Side-chain swaps in a minibinder against a DNA repair protein MmcB-related protein

The starting design was an 81-residue minibinder that laid two helices against its target, a DNA repair protein MmcB-related protein. Every structure and binding outcome described here came from computational prediction, and none was measured.

Target sequence: MDVTIVTVTRPEITANVTRGAARLLVDLGYAPLAEVTLPNGRRADLMAVSRKGELAIIEVKSGIEDYRVDRKWHEYLPYCDRFAFAVAPEFPQHILPEEPGLIVCDGFGGAVLREAPATPLAPARRKALTIGFARMAAMRAMGVAAVRLEA

Starting binder sequence: NEGDEIFAKLYENYIRALVKAKSPGQFRFTFGLMLRVLRFTLDNTPGLSPAVRALIRRWLEHPGEFFEEVKEEVAARRAAQ

Structure prediction before any mutation:
């Protein structure tokens, strides 16, 4: 008989919330990709495209130290029409800014607590990012890694 | 106070999400998340008033009764829209 790990680690929380957020996005009509490196070099936890071509970025926050360490979430805004945080129920949501959307998730799904306002991308930028998204998805599906979106 | 404001905003956000739930399954799932958030709030939010603490504790101890209260509130809000 040996130790059973009873506490959930930050990586496990991140994985669970990411999985639940992706399932929620699919239910909402988005097609998500995880771990998308943007043209500015930042890595979005989830980026997704709707049936109408809206681009969303979701950033997963797993603990208060995660948010305090990474306050550069504004850098994702030029690359999406809508931006939201995704967190577990055991997260102090009130510390997050109120401007972005908010999703609460477990490993099985999620709920939208605050809808992200739309800040539409310029049409040319949306087109370029959508092409980059499709190319990255296609390359990953064929087992060839795309390093970064080309927009 | 700040603790009670945190509670009030969380409660409102969850009720609004429940009003928008598109299926009984999503409603129950969202309610389950609400219970977890309320437990977290009770355990980790300093400055909650004794009245708010007692209310949250009652809800967590009697989740079936709380569920019925929430259904009534959601129905009332849907009717007012």
């Amino acid at each position: 008989m040996d130790v059973t790990i009873v506490t959930v680690t930050r990586p496990e929380i991140t994985a669970n919330v990411t999985r639940g957020a992706a399932r929620l996005l699919v239910d909402l009509g988005y097609a998500p990709l995880a771990e998308v490196t943007l043209p500015n070099g930042r890595r979005a936890d989830l980026m997704a495209v709707s049936r109408k071509g809206e681009l969303a970025i979701i950033e997963v926050k797993s603990g208060i130290e995660d948010y305090r360490v990474d306050r550069k979430w504004h850098e994702y805004l030029p690359y999406c029409d809508r931006f939201a945080f995704a967190v577990a129920p055991e997260f102090p949501q009130h510390i997050l800014p109120e401007e972005p959307g908010l999703i609460v998730c477990d490993g099985f799904g999620g709920a939208v607590l605050r809808e992200a306002p739309a800040t539409p991308l310029a049409p040319a930028r949306r087109k370029a990012l959508t092409i980059g998204f499709a190319r990255m998805a296609a390359m990953r599906a064929m087992g060839v890694a795309a390093v970064r979106l080309e927009a | 106070n700040e603790g009670d404001e945190i509670f009030a905003k969380l409660y409102e956000n969850y009720i609004r999400a429940l009003v928008k739930a598109k299926s009984p399954g999503q409603f129950r799932f969202t309610f389950g998340l609400m219970l977890r958030v309320l437990r977290f709030t009770l355990d980790n939010t300093p400055g909650l008033s004794p009245a708010v603490r007692a209310l949250i504790r009652r809800w967590l101890e009697h989740p079936g009764e709380f569920f019925e209260e929430v259904k009534e509130e959601v129905a009332a809000r849907r009717a007012a829209q």

Along binder helix 1, I6 rested on target H94, L10 on target Q93, and N13 and Y14 on target L113. Binder K9 and K20 formed salt bridges with target E98 and E115, respectively.

On helix 2, Q26 hydrogen-bonded to the backbone of target G110, while F29 lay over target D106, G109 and G110. Binder T30 met target A111, and binder L33 met target V104. Farther along, R36 and V37 leaned on target P89, with R36 also forming salt bridges to target E90 and D106. Binder F40 covered the target loop residues E90, F91 and P92.

Each variant carried one swap and was compared with the working design, meaning the best design up to that point, initially the starting sequence.

1. With F40K in helix 2, binding was expected to fall sharply relative to the working design. The phenylalanine ring had spanned target E90, F91 and P92, whereas lysine touched only E90 and made no salt bridge with it. A flexible, charged chain was probably a poor substitute for a flat ring against this loop.

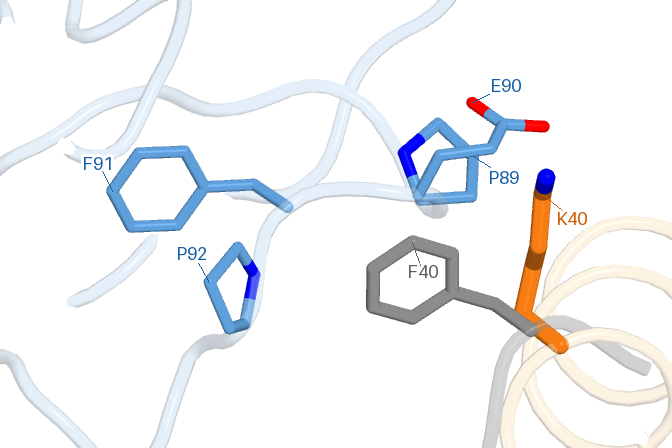
F40K beside target P89, E90, F91 and P92, with the old side chain in gray, the new one in orange and target residues in blue. Here and below, any dashes link polar atoms that lie close in one sampled model; the description keeps to bonds found in a majority of the models.

2. Assessed L33V in helix 2; the binder was predicted to underperform the working design by a wide margin. Valine kept leucine's contact with target V104 and added target P89, so the contacts alone did not explain the drop. Its shorter, beta-branched side chain may have filled the space less well, and valine is also less favorable in a helix.

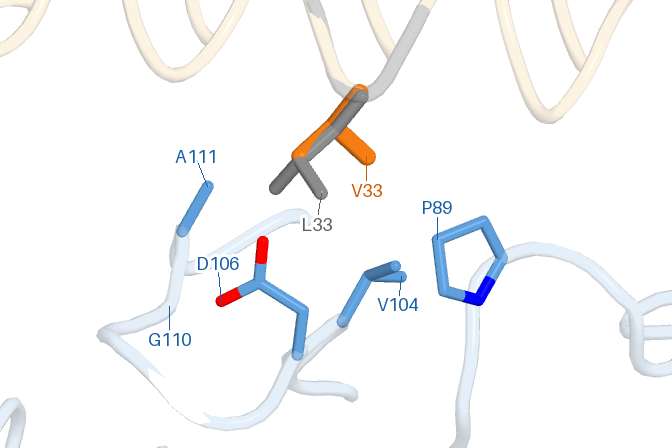
L33V with target P89, V104, D106, G110 and A111.

3. In terms of predicted binding, Q26Y in helix 2 made the binder inferior to the working design. Tyrosine gave up the hydrogen bond to the backbone of target G110, bonding instead to that of V112 and resting on A111. Nearby, binder F29 lost target D106, and binder L33 moved from target V104 to D106 and G110. Accommodating the larger ring may have cost more in neighboring packing than its new contacts returned.

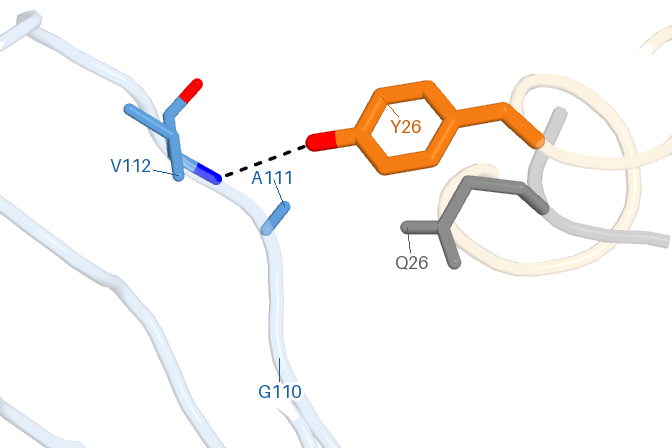
Q26Y with target G110, A111 and V112.

4. Once K20R was introduced in helix 1, binding was expected to stay level with the working design. Arginine preserved the salt bridge to target E115 and added a hydrogen bond to the backbone of target V112. The extra bond brought no evident benefit, and lysine was retained.

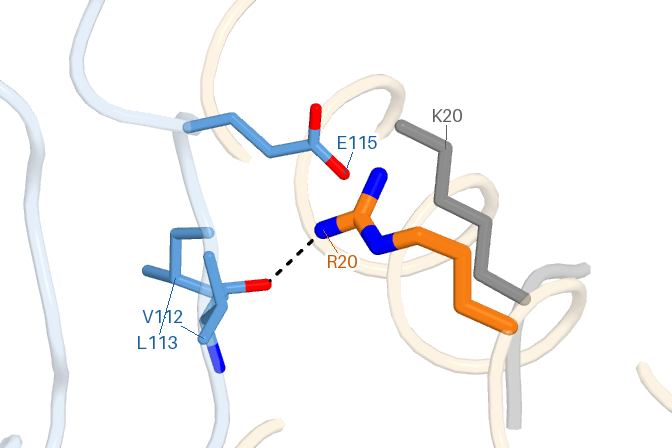
K20R with target V112, L113 and E115.

5. Assessed Y14E in helix 1; the modelled binder fell far short of the working design. Tyrosine had rested against target L113, but glutamate found no lasting partner, and the binder adopted a different pose. Replacing an aromatic ring with a carboxylate beside a hydrophobic strand residue likely removed a support for the original arrangement.

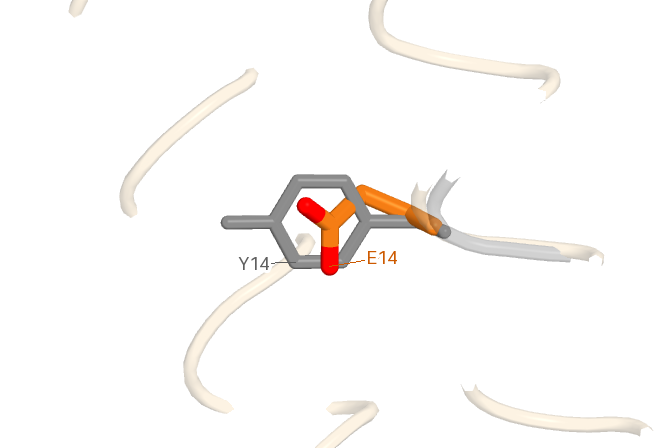
Y14E, with the old binder overlaid on the variant's pose and no target residue near enough to draw.

6. For binding the target, Y14R was predicted to leave the binder far inferior to the working design. The variant could not be placed reliably on the target, so no new contacts could be compared with tyrosine's packing on target L113. Both charges had now fared badly here, suggesting a need for an uncharged packing surface.

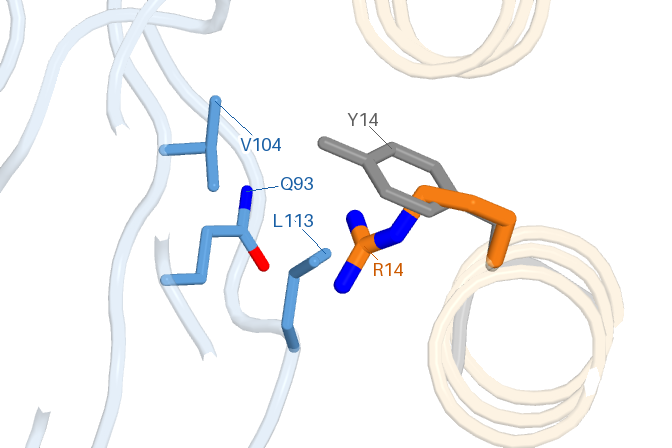
Y14R overlaid on the earlier design's pose, with target Q93, V104 and L113.

7. With R36L in helix 2, binding was expected to decrease greatly relative to the working design. Leucine still touched target P89 but could not replace the salt bridges to target E90 and D106. Binder F40 also came away from target F91 and P92. Arginine seemed both to complement the acidic patch and to help seat the next helical turn.

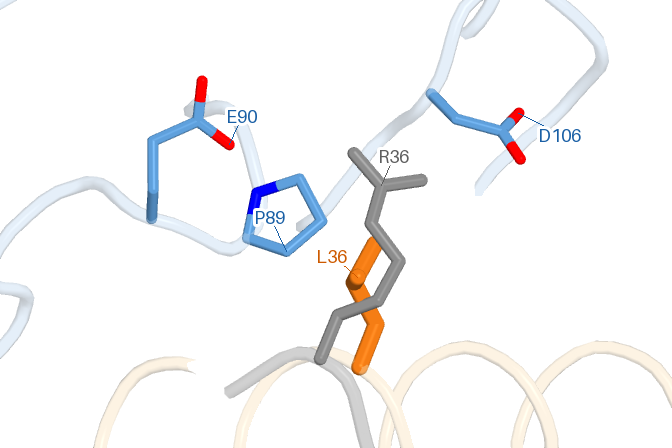
R36L with target P89, E90 and D106.

8. Assessed K9R in helix 1; the binder was predicted to perform like the working design. Either side chain formed a salt bridge with target E98, so the swap changed the shape of the positive group while preserving the interaction. It was not carried forward.

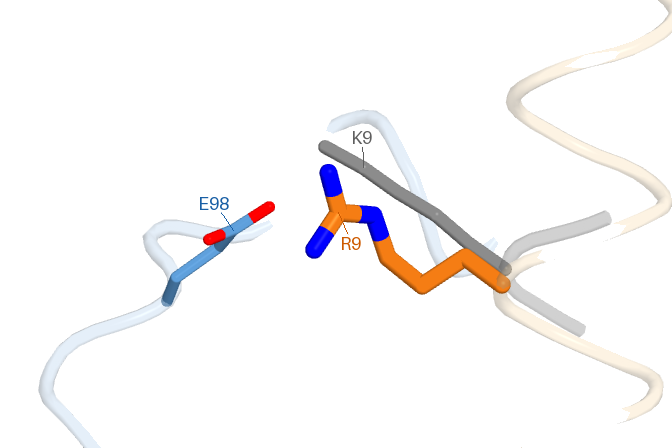
K9R with target E98.

9. In terms of computed binding, L33R made the binder markedly inferior to the working design. Leucine had sat against target V104, whereas the arginine variant gave no dependable binding arrangement. The likely difficulty was burying a charged group at a largely nonpolar spot in the middle of the interface.

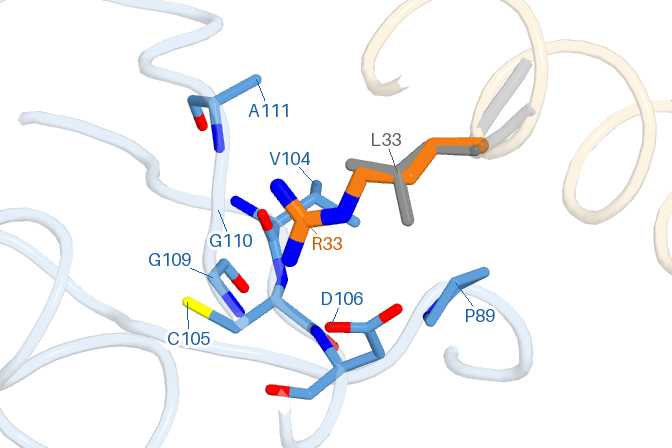
L33R overlaid on the earlier design's pose, with target residues including P89, V104, D106 and G110.

10. Once F29H was made in helix 2, binding was expected to increase relative to the working design. Histidine stayed against target D106 and G109, exchanged G110 for F108, and formed a hydrogen bond to D106 that phenylalanine could not offer. A polar ring plausibly suited this acidic neighbor better, though other contacts shifted too. Binder Y14 reached target V104, binder L33 left V104 for target D106 and G110, and binder Q26 lost its bond to the target G110 backbone. F29H was carried into the working design.

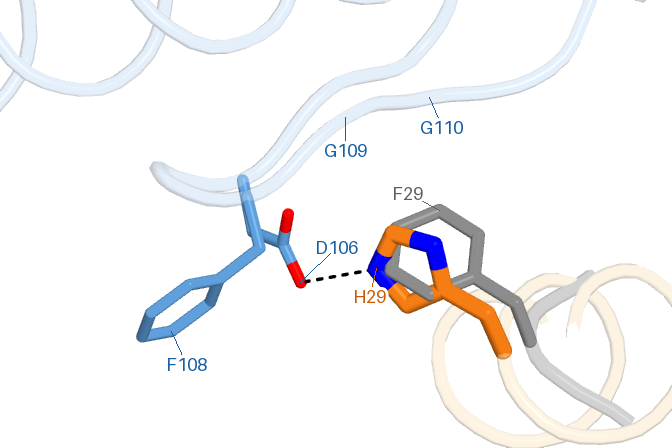
F29H with target D106, F108, G109 and G110.

11. Assessed L33Y; the binder was predicted to underperform the new working design severely. Tyrosine kept leucine's contacts with target P89, D106 and G110 and extended to V104, C105 and A111. It also hydrogen-bonded to target D106 and to the backbones of D106 and G109, while binder R36 gained a salt bridge to D106. However, binder H29 lost both its hydrogen bond and its packing with that aspartate, and binder N13 lost target L113. The bulky ring appeared to make its contacts at the expense of more valuable ones.

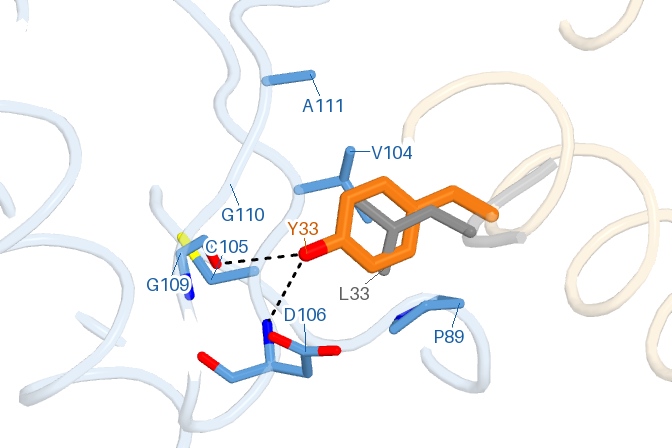
L33Y with target P89, V104, C105, D106, G109, G110 and A111.

12. In predicted binding, I6R in helix 1 left the binder on par with the working design. Arginine lay against target H94 as isoleucine had, suggesting that this contact could accept quite different side chains. Isoleucine stayed.

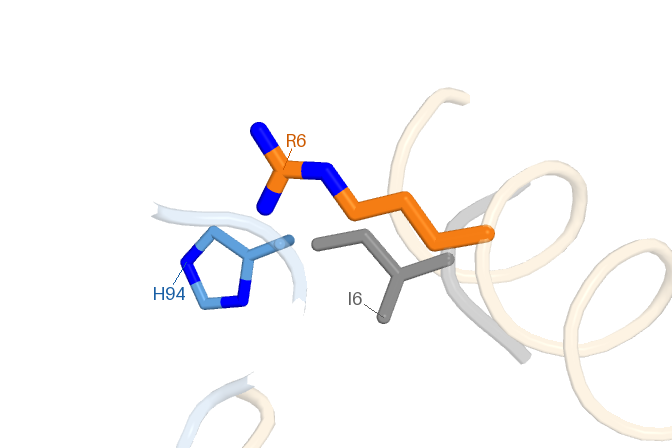
I6R with target H94.

13. With L33M, binding was expected to rise above that of the working design. Methionine retained target P89 and G110 and reached V104 and C105 in place of D106. Binder R36 also gained packing against target E90. The flexible, unbranched, nonpolar chain probably fitted the strand surface without displacing binder H29 from target D106, as tyrosine had done. L33M joined F29H in the working design.

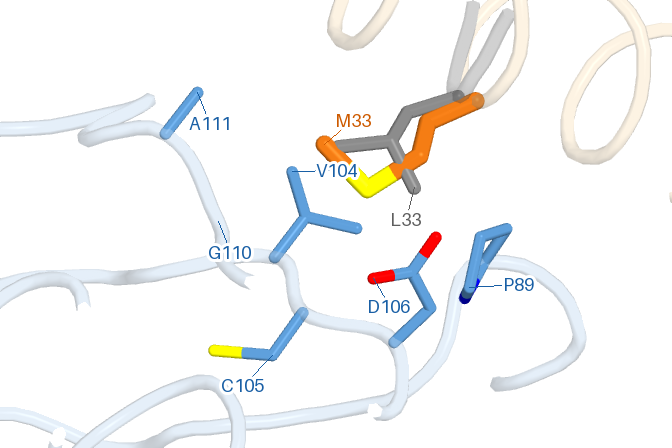
L33M with target P89, V104, C105, D106, G110 and A111.

14. Assessed K9S; the modelled binder performed much like the working design. Serine lost the salt bridge to target E98 and made no persistent contact in its place. That charge pair apparently contributed little, as is common when water competes for both partners. The swap was not adopted.

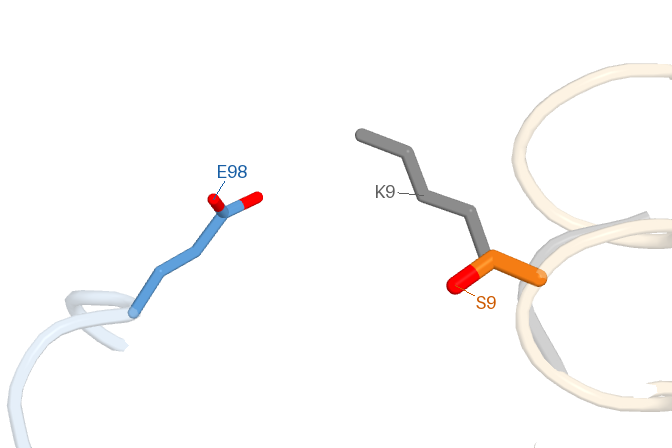
K9S with target E98.

15. As for binding the target, K20A was predicted to put the binder on an equal footing with the working design. Lysine only grazed target E115 in that design, and alanine had no consistent contact. There seemed to be little to lose by shortening the side chain, and K20 remained.

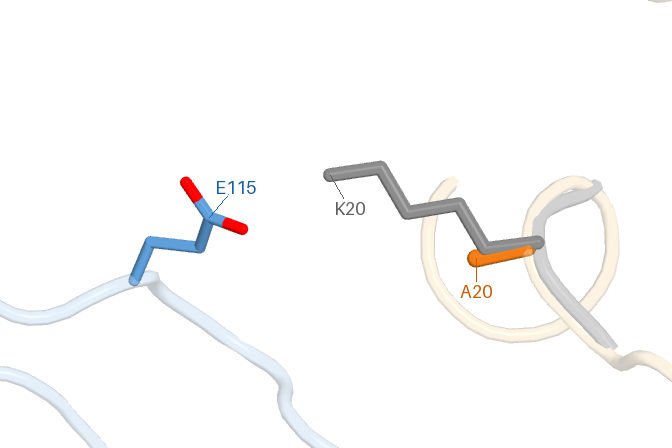
K20A with target E115.

16. Once F40Y was introduced, binding was expected to hold at the level of the working design. Tyrosine covered target E90, F91 and P92 just as phenylalanine had. The shared ring appeared to do the work, with no evident gain from the hydroxyl, and F40 was kept.

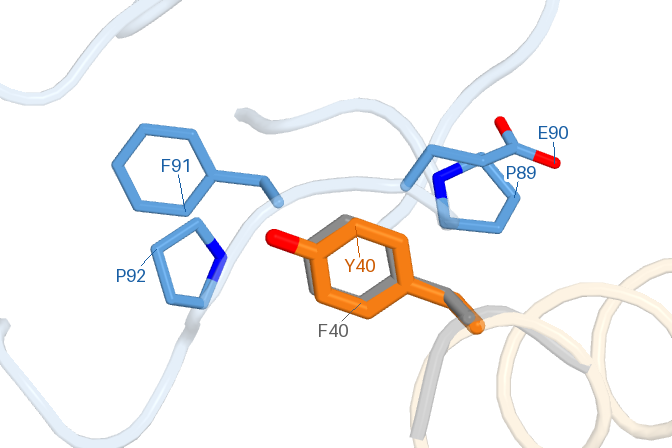
F40Y with target P89, E90, F91 and P92.

17. Assessed V37S in helix 2; the binder was predicted to outperform the working design. Serine maintained valine's contact with target P89 and added a hydrogen bond to its backbone. Proline's carbonyl can accept a bond from a hydroxyl, and supplying a small donor without losing the packing likely explained the gain. V37S was added to the working design.

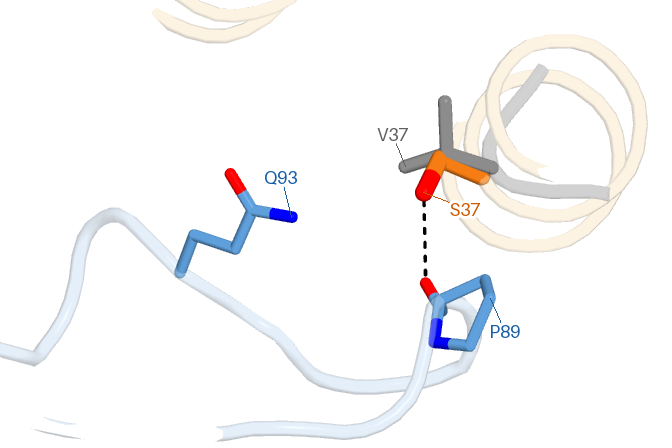
V37S with target P89 and Q93.

18. In terms of modelled binding, K20Y made the binder comparable to the working design. The lysine salt bridge to target E115, present in that design, disappeared, and tyrosine did not settle against the target. Binder R16 gained a hydrogen bond to the backbone of target L113. This may have compensated, although the alanine variant had already suggested that position 20 mattered little. The swap was set aside.

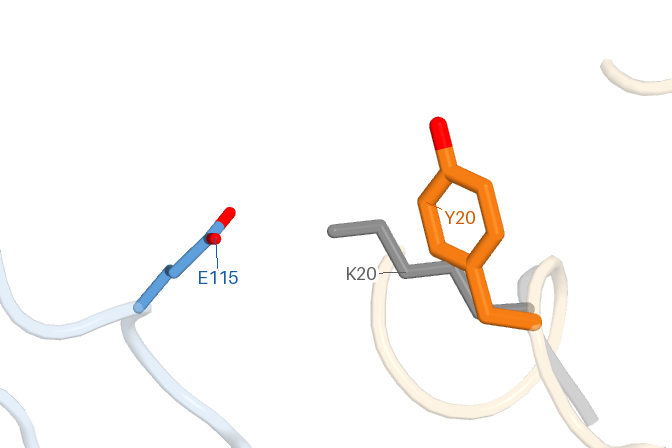
K20Y with target E115.

19. With F40H, binding was expected to remain about level with the working design. Histidine preserved the packing across target E90, F91 and P92 and added a hydrogen bond to the E90 backbone. The bond gave no clear advantage, consistent with ring coverage being the main requirement here. Phenylalanine was retained.

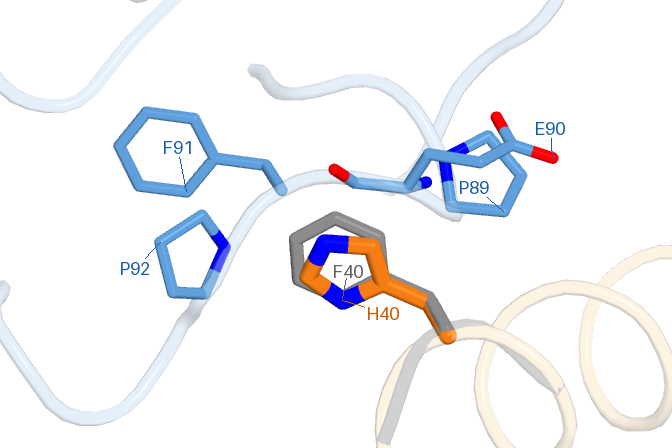
F40H with target P89, E90, F91 and P92.

The best design overall carried F29H, L33M and V37S. It was predicted to bind far better than the starting design, and its interface was modelled with confidence.

Final binder sequence: NEGDEIFAKLYENYIRALVKAKSPGQFRHTFGMMLRSLRFTLDNTPGLSPAVRALIRRWLEHPGEFFEEVKEEVAARRAAQ

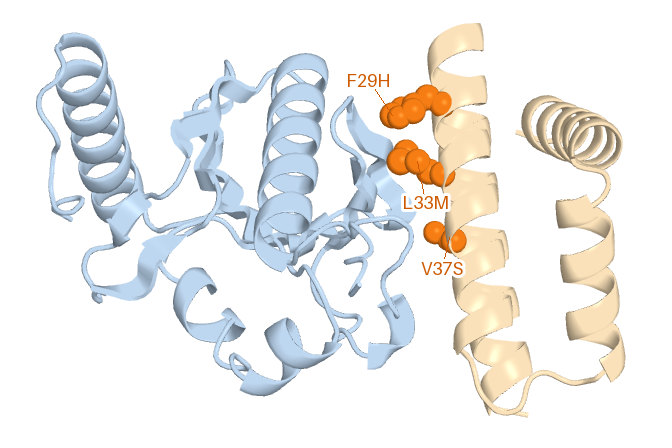
The whole final complex, with the target in pale blue, the binder in pale orange and the side chains that differ from the start as orange spheres.

The predictions favored an interface carried mainly by binder helix 2. At position 29, they preferred histidine, a polar ring able to hydrogen-bond to target D106. At 33, they preferred flexible, nonpolar methionine against target P89, V104, C105 and G110. Position 36 was best served by arginine paired with target E90 and D106, and position 37 by a small hydroxyl directed at the target P89 backbone. Position 40 suited a ring over the target loop from E90 to P92, with phenylalanine, tyrosine and histidine about equal. On helix 1, the predictions favored keeping Y14 against target V104 and L113, while positions 6, 9 and 20 tolerated every swap tried.

The predictions disfavored charged side chains at binder position 14, tyrosine at 26, valine, arginine or tyrosine at 33, leucine at 36 and lysine at 40. Added contacts alone did not ensure better predicted binding. The favored side chains matched the local chemistry of the target while leaving room for their neighbors' key interactions.